Our target is the DUF5619 domain-containing protein from an unclassified Chloroflexota bacterium.

The target's sequence: MKTLRLCLGEDIQFHEAQNIANAEAAKYLTDPMVLSWLNRKTGRHSPDVDCCREEGKEAWEIYAESRGGTLRVEMASQYVFIFREGLGNQTI

The starting binder, our first reference: MSLFAPITIRDLKHLANDVLQAVERGDEADVELTIKVIYQHINGPEELRDDEEFFQRAKEIVEDLYRLIAERRAALAQ

Folding the sequences together gives this model.
């Protein structure tokens, strides 16, 4: 999985972090689809799943990998987002 | 991009299509998990609770999803 590490010197809110992560992901993905995230400041993550245990990986990471996650955006000690390429027509 | 939209309608469509792919391969555990994740995204953020347009559009996607699940399961039962 490719990892982009952003050094943001300031404390940022989640919605700003999501906007920044989407913008960075768009440099590598045609249609970035967020799969999962972690807020390191609070310990909260999405999706709220407890489906999997693997040494060295959390459930939100395993979820994203199992669903084709290819791009990880880390914002120092504040946030992590995992994306996949969303390009492709689907039935819905 | 919305200031308070942690998931987009396009992302919801991608998740719904993931459910349909799981139905096609008979992975019922993945169907159940992905539907749960869809509802977490729709119902989780308080920022979305007053966005009537988002919820109307999300409702349409979920209705289409359940119709298509039923159709695909019926087709696979042949």
């Amino acid at each position: 999985m490719k990892t982009l590490r952003l050094c943001l010197g300031e404390d940022i809110q989640f919605h700003e972090a999501q906007n920044i992560a989407n913008a960075e992901a768009a440099k590598y993905l045609t249609d970035p689809m967020v799969l999962s995230w972690l807020n390191r400041k609070t310990g909260r993550h999405s999706p709220d799943v407890d489906c999997c245990r693997e040494e060295g990986k959390e459930a939100w990471e395993i979820y994203a990998e199992s669903r084709g996650g290819t791009l990880r955006v880390e914002m120092a000690s504040q946030y992590v987002f995992i994306f996949r390429e969303g390009l492709g027509n689907q039935t819905i | 991009m919305s200031l308070f939209a942690p998931i987009t309608i396009r992302d919801l469509k991608h998740l719904a299509n993931d459910v349909l792919q799981a139905v096609e391969r008979g992975d019922e555990a993945d169907v159940e998990l992905t539907i749960k994740v869809i509802y977490q995204h729709i119902n989780g953020p308080e920022e979305l609770r007053d966005d009537e347009e988002f919820f109307q559009r999300a409702k349409e996607i979920v209705e289409d999803l359940y119709r298509l699940i039923a159709e695909r399961r019926a087709a696979l039962a042949q």

Everything I say about effects is likely but unverified: structures and outcomes alike are computed with a model, not measured.

The first variant carries K36Y, in the binder's helix 2. Computed binding goes down, and the reference stays as it is. In the reference, K36 only grazes the target's D48, a loop residue. The tyrosine has no position the model is sure of, so no new contact can be read. One plausible reason is charge: lysine is positive and D48 negative, and tyrosine gives up that attraction.

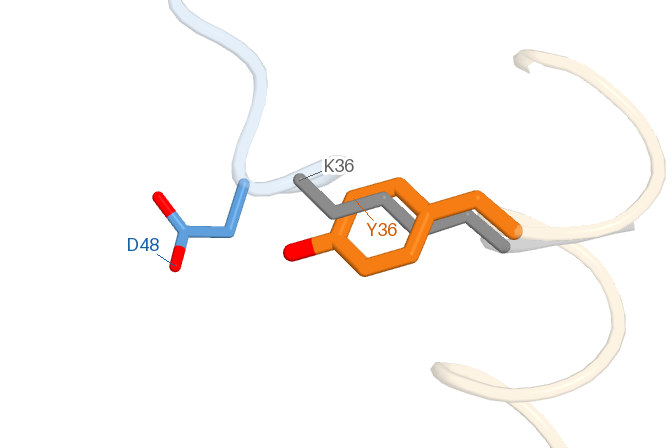
K36Y in close-up, with the original side chain in gray, the new one in orange and target residue D48 in blue. Throughout, dashed lines are the polar contacts of just the one model drawn; the text goes by what most predictions agree on, which may be fewer bonds.

Next comes N17S, in the binder's helix 1. This mutation also sends computed binding down, so we keep N17. The asparagine lies against the target's Q90 and its side chain hydrogen-bonds to the backbone of T91 and I92, in the tail that ends the target chain. The serine isn't placed with confidence. It is polar too, but smaller, and probably too short to hold the same contacts.

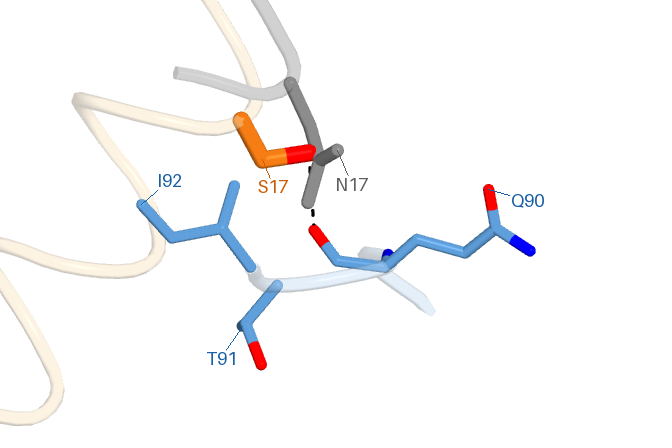
N17S in close-up, with target residues Q90, T91 and I92.

At the same position, we now try N17D. Computed binding drops again, and the reference is unchanged. Aspartate is almost the same size as asparagine, yet the model can't settle its position either, and the contacts with Q90, T91 and I92 are no longer dependable. Since size hardly changes, the likely problem is swapping a neutral amide for a negative charge.

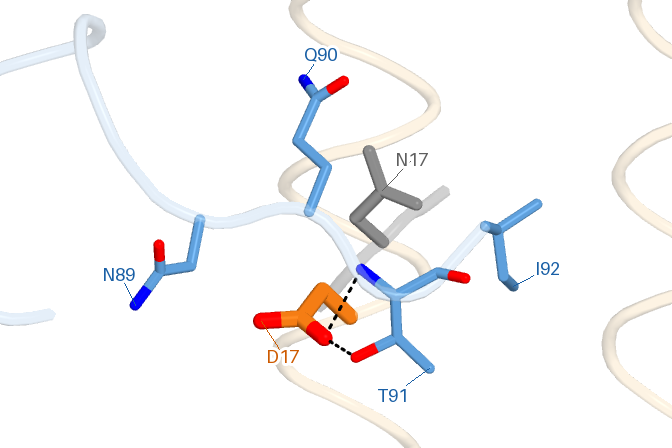
N17D in close-up, with target residues N89, Q90, T91 and I92.

Still in helix 1, the next mutation is H14Y. Down goes computed binding, and H14 stays. This histidine is busy: it hydrogen-bonds to the target's D31 and to the backbone of G86, and it rests against M33 and G86. The tyrosine has no reliable placement, so none of that can be counted on. Tyrosine is also aromatic, but it is bulkier, and perhaps the space that suits histidine doesn't suit it.

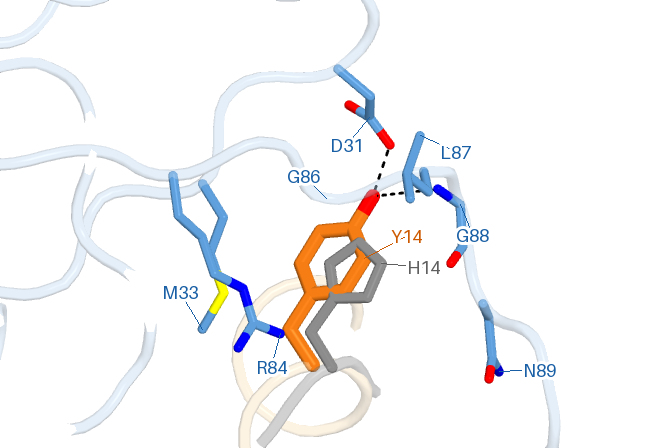
H14Y in close-up, with target residues D31, M33, R84, G86, L87, G88 and N89.

R10V is the next variant, again in helix 1. Computed binding falls, and we return to the reference. R10 forms a salt bridge with the target's D31, lying alongside it. Valine merely brushes D31. The inference is simple: an uncharged, greasy side chain can't replace a positive one facing an acid.

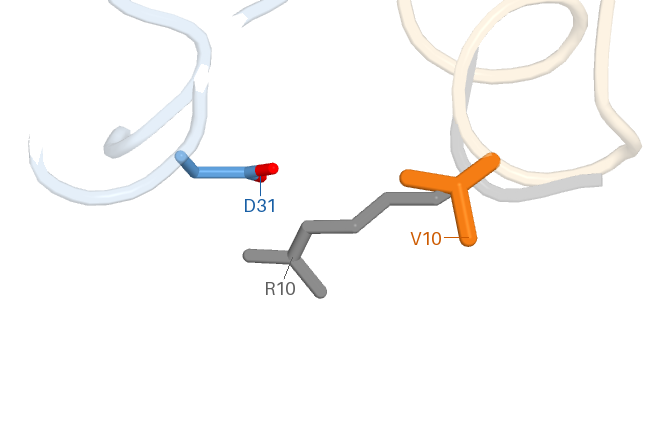
R10V in close-up, with target residue D31.

One position along, we make D11N. Computed binding goes up by a large margin, and this variant becomes the reference. The aspartate only skims the target's P32, M33 and V34, a strand beside D31. The asparagine hydrogen-bonds through its side chain to the backbone of V34. Elsewhere, R10 no longer lies so closely against D31, though their salt bridge remains. The two side chains are nearly the same size, so the likely gain is in trading a negative charge for a neutral amide.

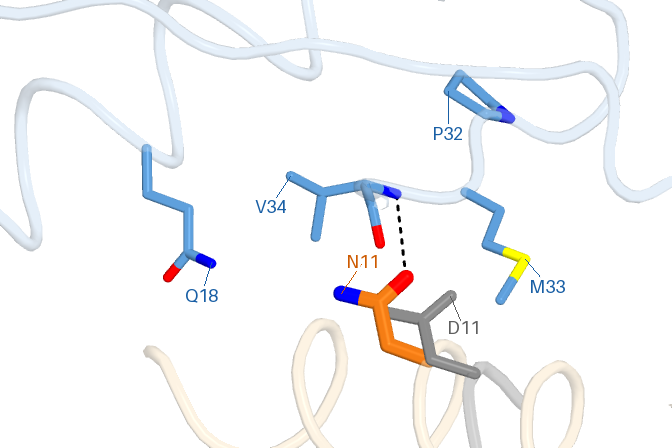
D11N in close-up, with target residues Q18, P32, M33 and V34.

Now a double variant on the new reference: N11F with N17R. Computed binding falls steeply, and neither mutation is kept. Before the change, N11 holds the backbone of V34, while N17 hydrogen-bonds to the backbone of N89, T91 and I92 and rests against N89 and Q90. Neither replacement is confidently placed. Both trade a neutral amide for something bulkier and quite different in character, which may be the trouble, but the pair can't tell us how much each one costs.

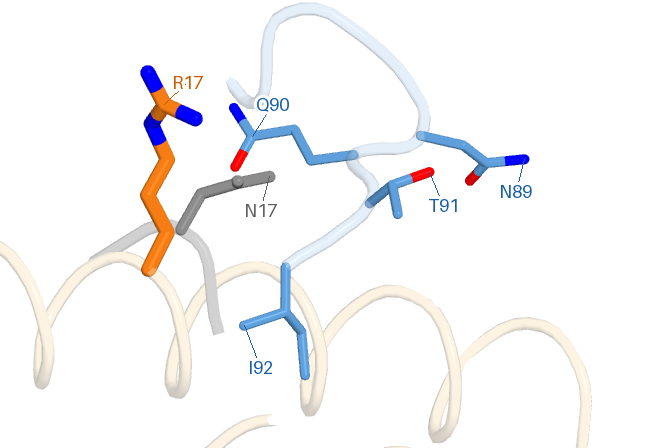
N17R from the double variant N11F, N17R in close-up, with target residues N89, Q90, T91 and I92.

Over in helix 2, we try Q40K. The loss in computed binding is again large, and Q40 stays. Locally this looks puzzling. Lysine keeps the glutamine's hydrogen bond to the backbone of the target's D48, still touches D48, and adds contact with V49. But the whole binder shifts in the model: H41 picks up a hydrogen bond to S46, while F4 loses its contact with H15. The contacts at position 40 don't explain the fall; the shift may be part of it.

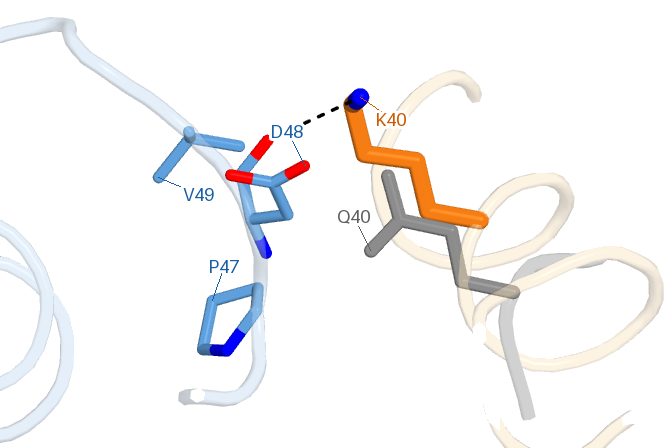
Q40K in close-up, with target residues P47, D48 and V49.

I61L takes us to helix 3. Computed binding declines, and the reference holds. The isoleucine just grazes the target's I92, whereas the leucine sits firmly against it. There are gains elsewhere too: I7 reaches Q18, N11 touches V34, and the backbone of F14 receives a hydrogen bond from E47's side chain. Every listed change is a gain, so the contacts don't explain this result. It is a useful warning against simply counting them.

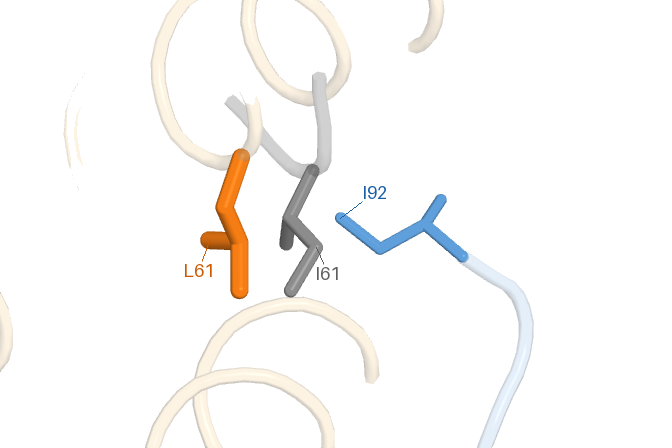
I61L in close-up, with target residue I92.

Back at position 11, the variant is N11Q. Computed binding plunges, and the asparagine stays. Glutamine carries the same amide on a longer side chain. It gives up the backbone of V34 and instead hydrogen-bonds to N22 and to the backbone of P32, while resting against M33. N17 gains a hydrogen bond to N89, and L20 loses contact with T91. With the chemistry matched, length is the likely culprit: the extra reach takes the amide to other partners.

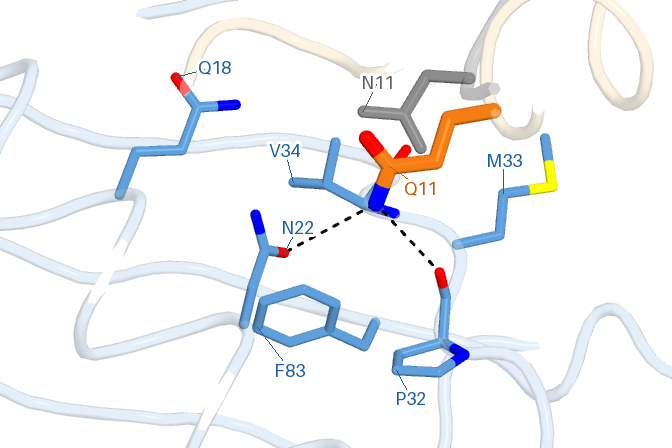
N11Q in close-up, with target residues Q18, N22, P32, M33, V34 and F83.

Next door, we make R10K. Computed binding is about level, so the reference simply carries on with arginine. Lysine keeps the salt bridge with D31 and adds a hydrogen bond to the backbone of P32, with no clear benefit. Set beside R10V, this suggests that positive charge is what counts here, more than the particular residue that brings it.

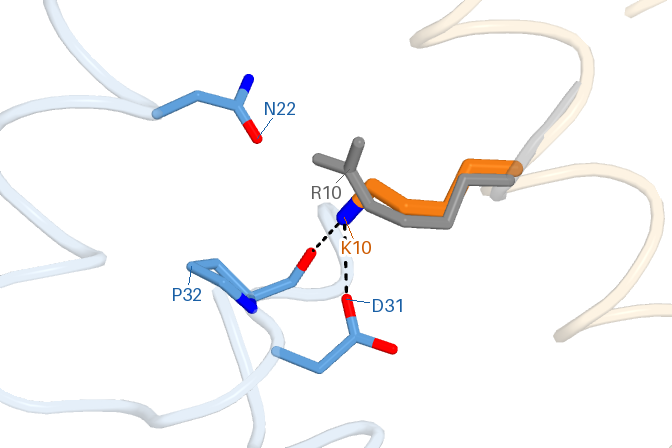
R10K in close-up, with target residues N22, D31 and P32.

Another double variant follows: N11I with N17T. Computed binding drops heavily, and both asparagines remain. Once more, the model can't place either new side chain, leaving the contacts with V34 and with the N89 to I92 stretch in doubt. Isoleucine has no polar group to hydrogen-bond with, and threonine lacks the amide. Either could hurt, and this pair doesn't separate them.

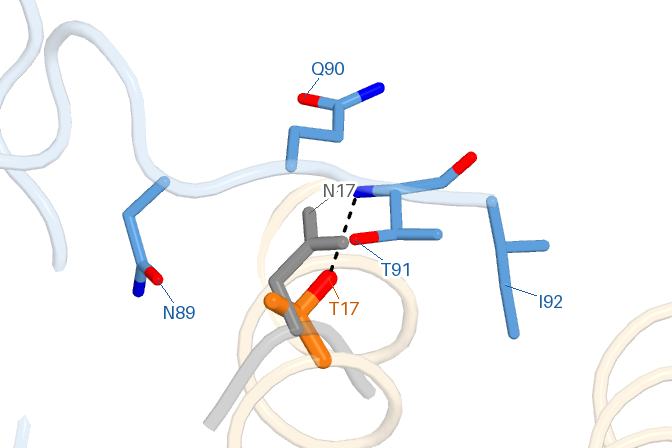
N17T from the double variant N11I, N17T in close-up, with target residues N89, Q90, T91 and I92.

In helix 2, the mutation is D30E. Computed binding goes up, and E30 enters the reference. Both acids form a salt bridge with the target's R67, so the type of contact is unchanged. Elsewhere, N17 no longer rests against N89. The extra length of glutamate may let the same charge meet R67 more comfortably, but the contacts alone don't show why it should be better.

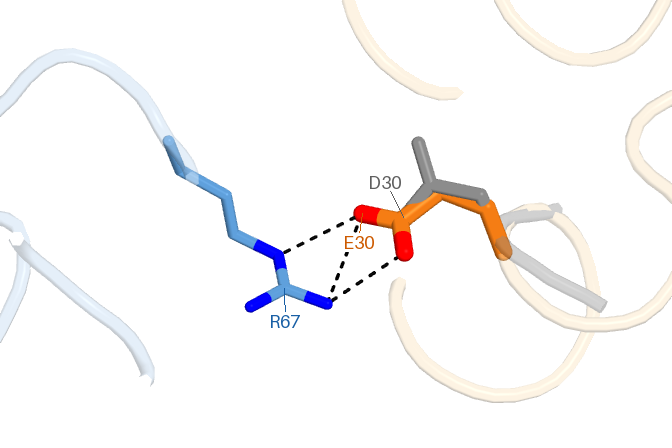
D30E in close-up, with target residue R67.

We revisit position 61 in helix 3 with I61V. Computed binding rises, and the valine is carried forward. Like the isoleucine, it only skims I92. The changes are elsewhere: M1 now meets H15, the backbone of F4 hydrogen-bonds to N19, and N11 touches V34. Leucine pressed harder on I92 and did worse, so perhaps a smaller greasy side chain suits this spot. That is a tentative reading.

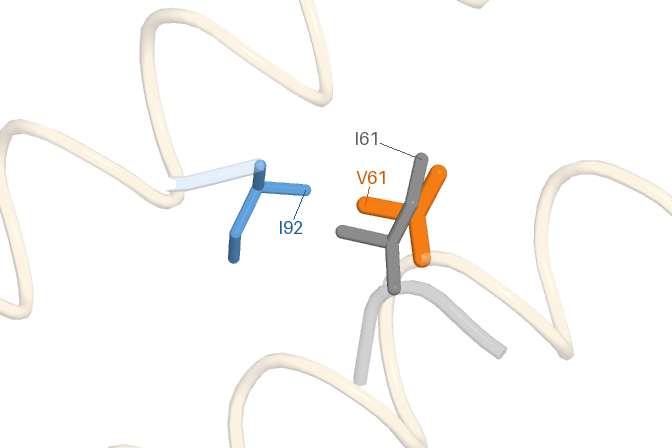
I61V in close-up, with target residue I92.

The next variant combines P6Q and E24L, both in helix 1. Computed binding improves, and both mutations join the reference. Neither position has a steady contact with the target, before or after. Elsewhere, L3 gains contact with N19, while the three contacts that arrived with V61 disappear. The contacts don't account for the improvement, and we can't say which mutation deserves the credit, or whether both do.

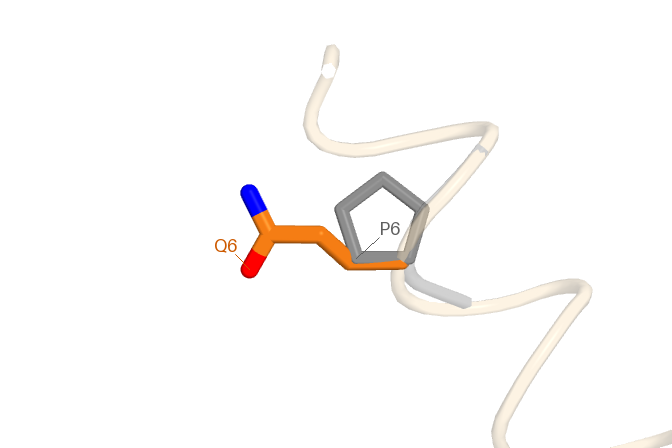
P6Q from the double variant P6Q, E24L in close-up, with no target residue close enough to be drawn.

Near the start of helix 1, we try F4W. Computed binding goes down, and the phenylalanine stays. Tryptophan still covers F14, H15 and Q18 on the target, and even adds a hydrogen bond to Q18. N17 also gains one to the backbone of N89, though E47 loses its touch on H15. Both side chains are aromatic, so the larger size of tryptophan is a possible cost, but the contacts don't settle it.

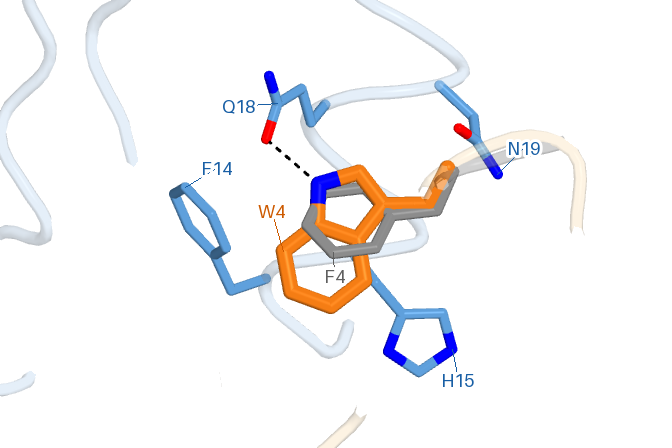
F4W in close-up, with target residues F14, H15, Q18 and N19.

Then E47Q, in a loop of the binder. Computed binding barely moves, and the reference keeps its glutamate. Either side chain rests against the target's H15. They are similar in size and differ in charge, so the charge seems to matter little here.

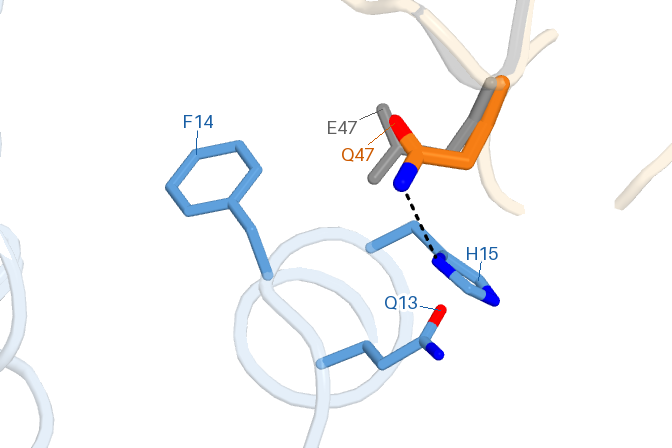
E47Q in close-up, with target residues Q13, F14 and H15.

The best design, then, is the reference we are left with, carrying P6Q, D11N, E24L, D30E and I61V. Its computed binding is far above that of the starting binder.

The final sequence: MSLFAQITIRNLKHLANDVLQAVLRGDEAEVELTIKVIYQHINGPEELRDDEEFFQRAKEVVEDLYRLIAERRAALAQ

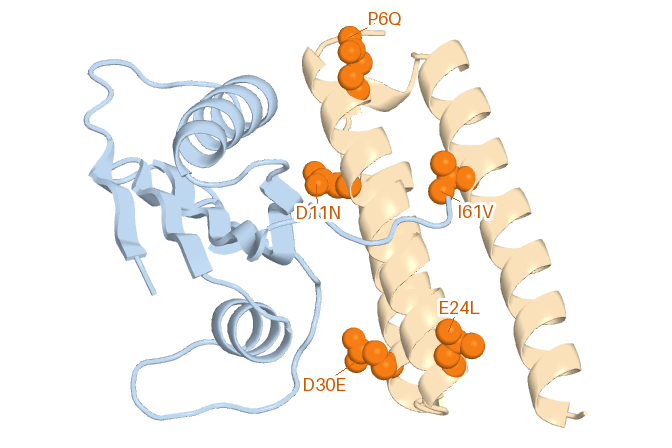
The whole final complex, with the target in pale blue, the binder in pale orange and the side chains that differ from the start as orange spheres.

So what does this target want from a binder? The predictions favor a helix 1 that brings the right polar groups to the right places. Position 11 wants a neutral asparagine by the backbone of V34: aspartate is worse and glutamine much worse. Phenylalanine and isoleucine appear only in failing pairs, so their own cost is unknown. Position 10 wants a positive charge facing D31, from arginine or lysine, and not a greasy residue. Position 14 favors histidine over tyrosine.

Position 17 favors asparagine over serine or aspartate; arginine and threonine were tried only in pairs. Some doubt remains about its role, since the final model shows no steady contact there.

In helix 2, keep an acid opposite R67, preferably glutamate, and keep glutamine at 40 and lysine at 36. Around I92, the greasy L65 and L68 lean on the target, and valine is the best of three tried at 61. At position 4, phenylalanine is favored over tryptophan near F14 and H15.

What should you avoid? Losing a charge that faces its opposite, putting a negative one at 11 or 17, and trusting that a bigger side chain or an extra contact must mean better predicted binding.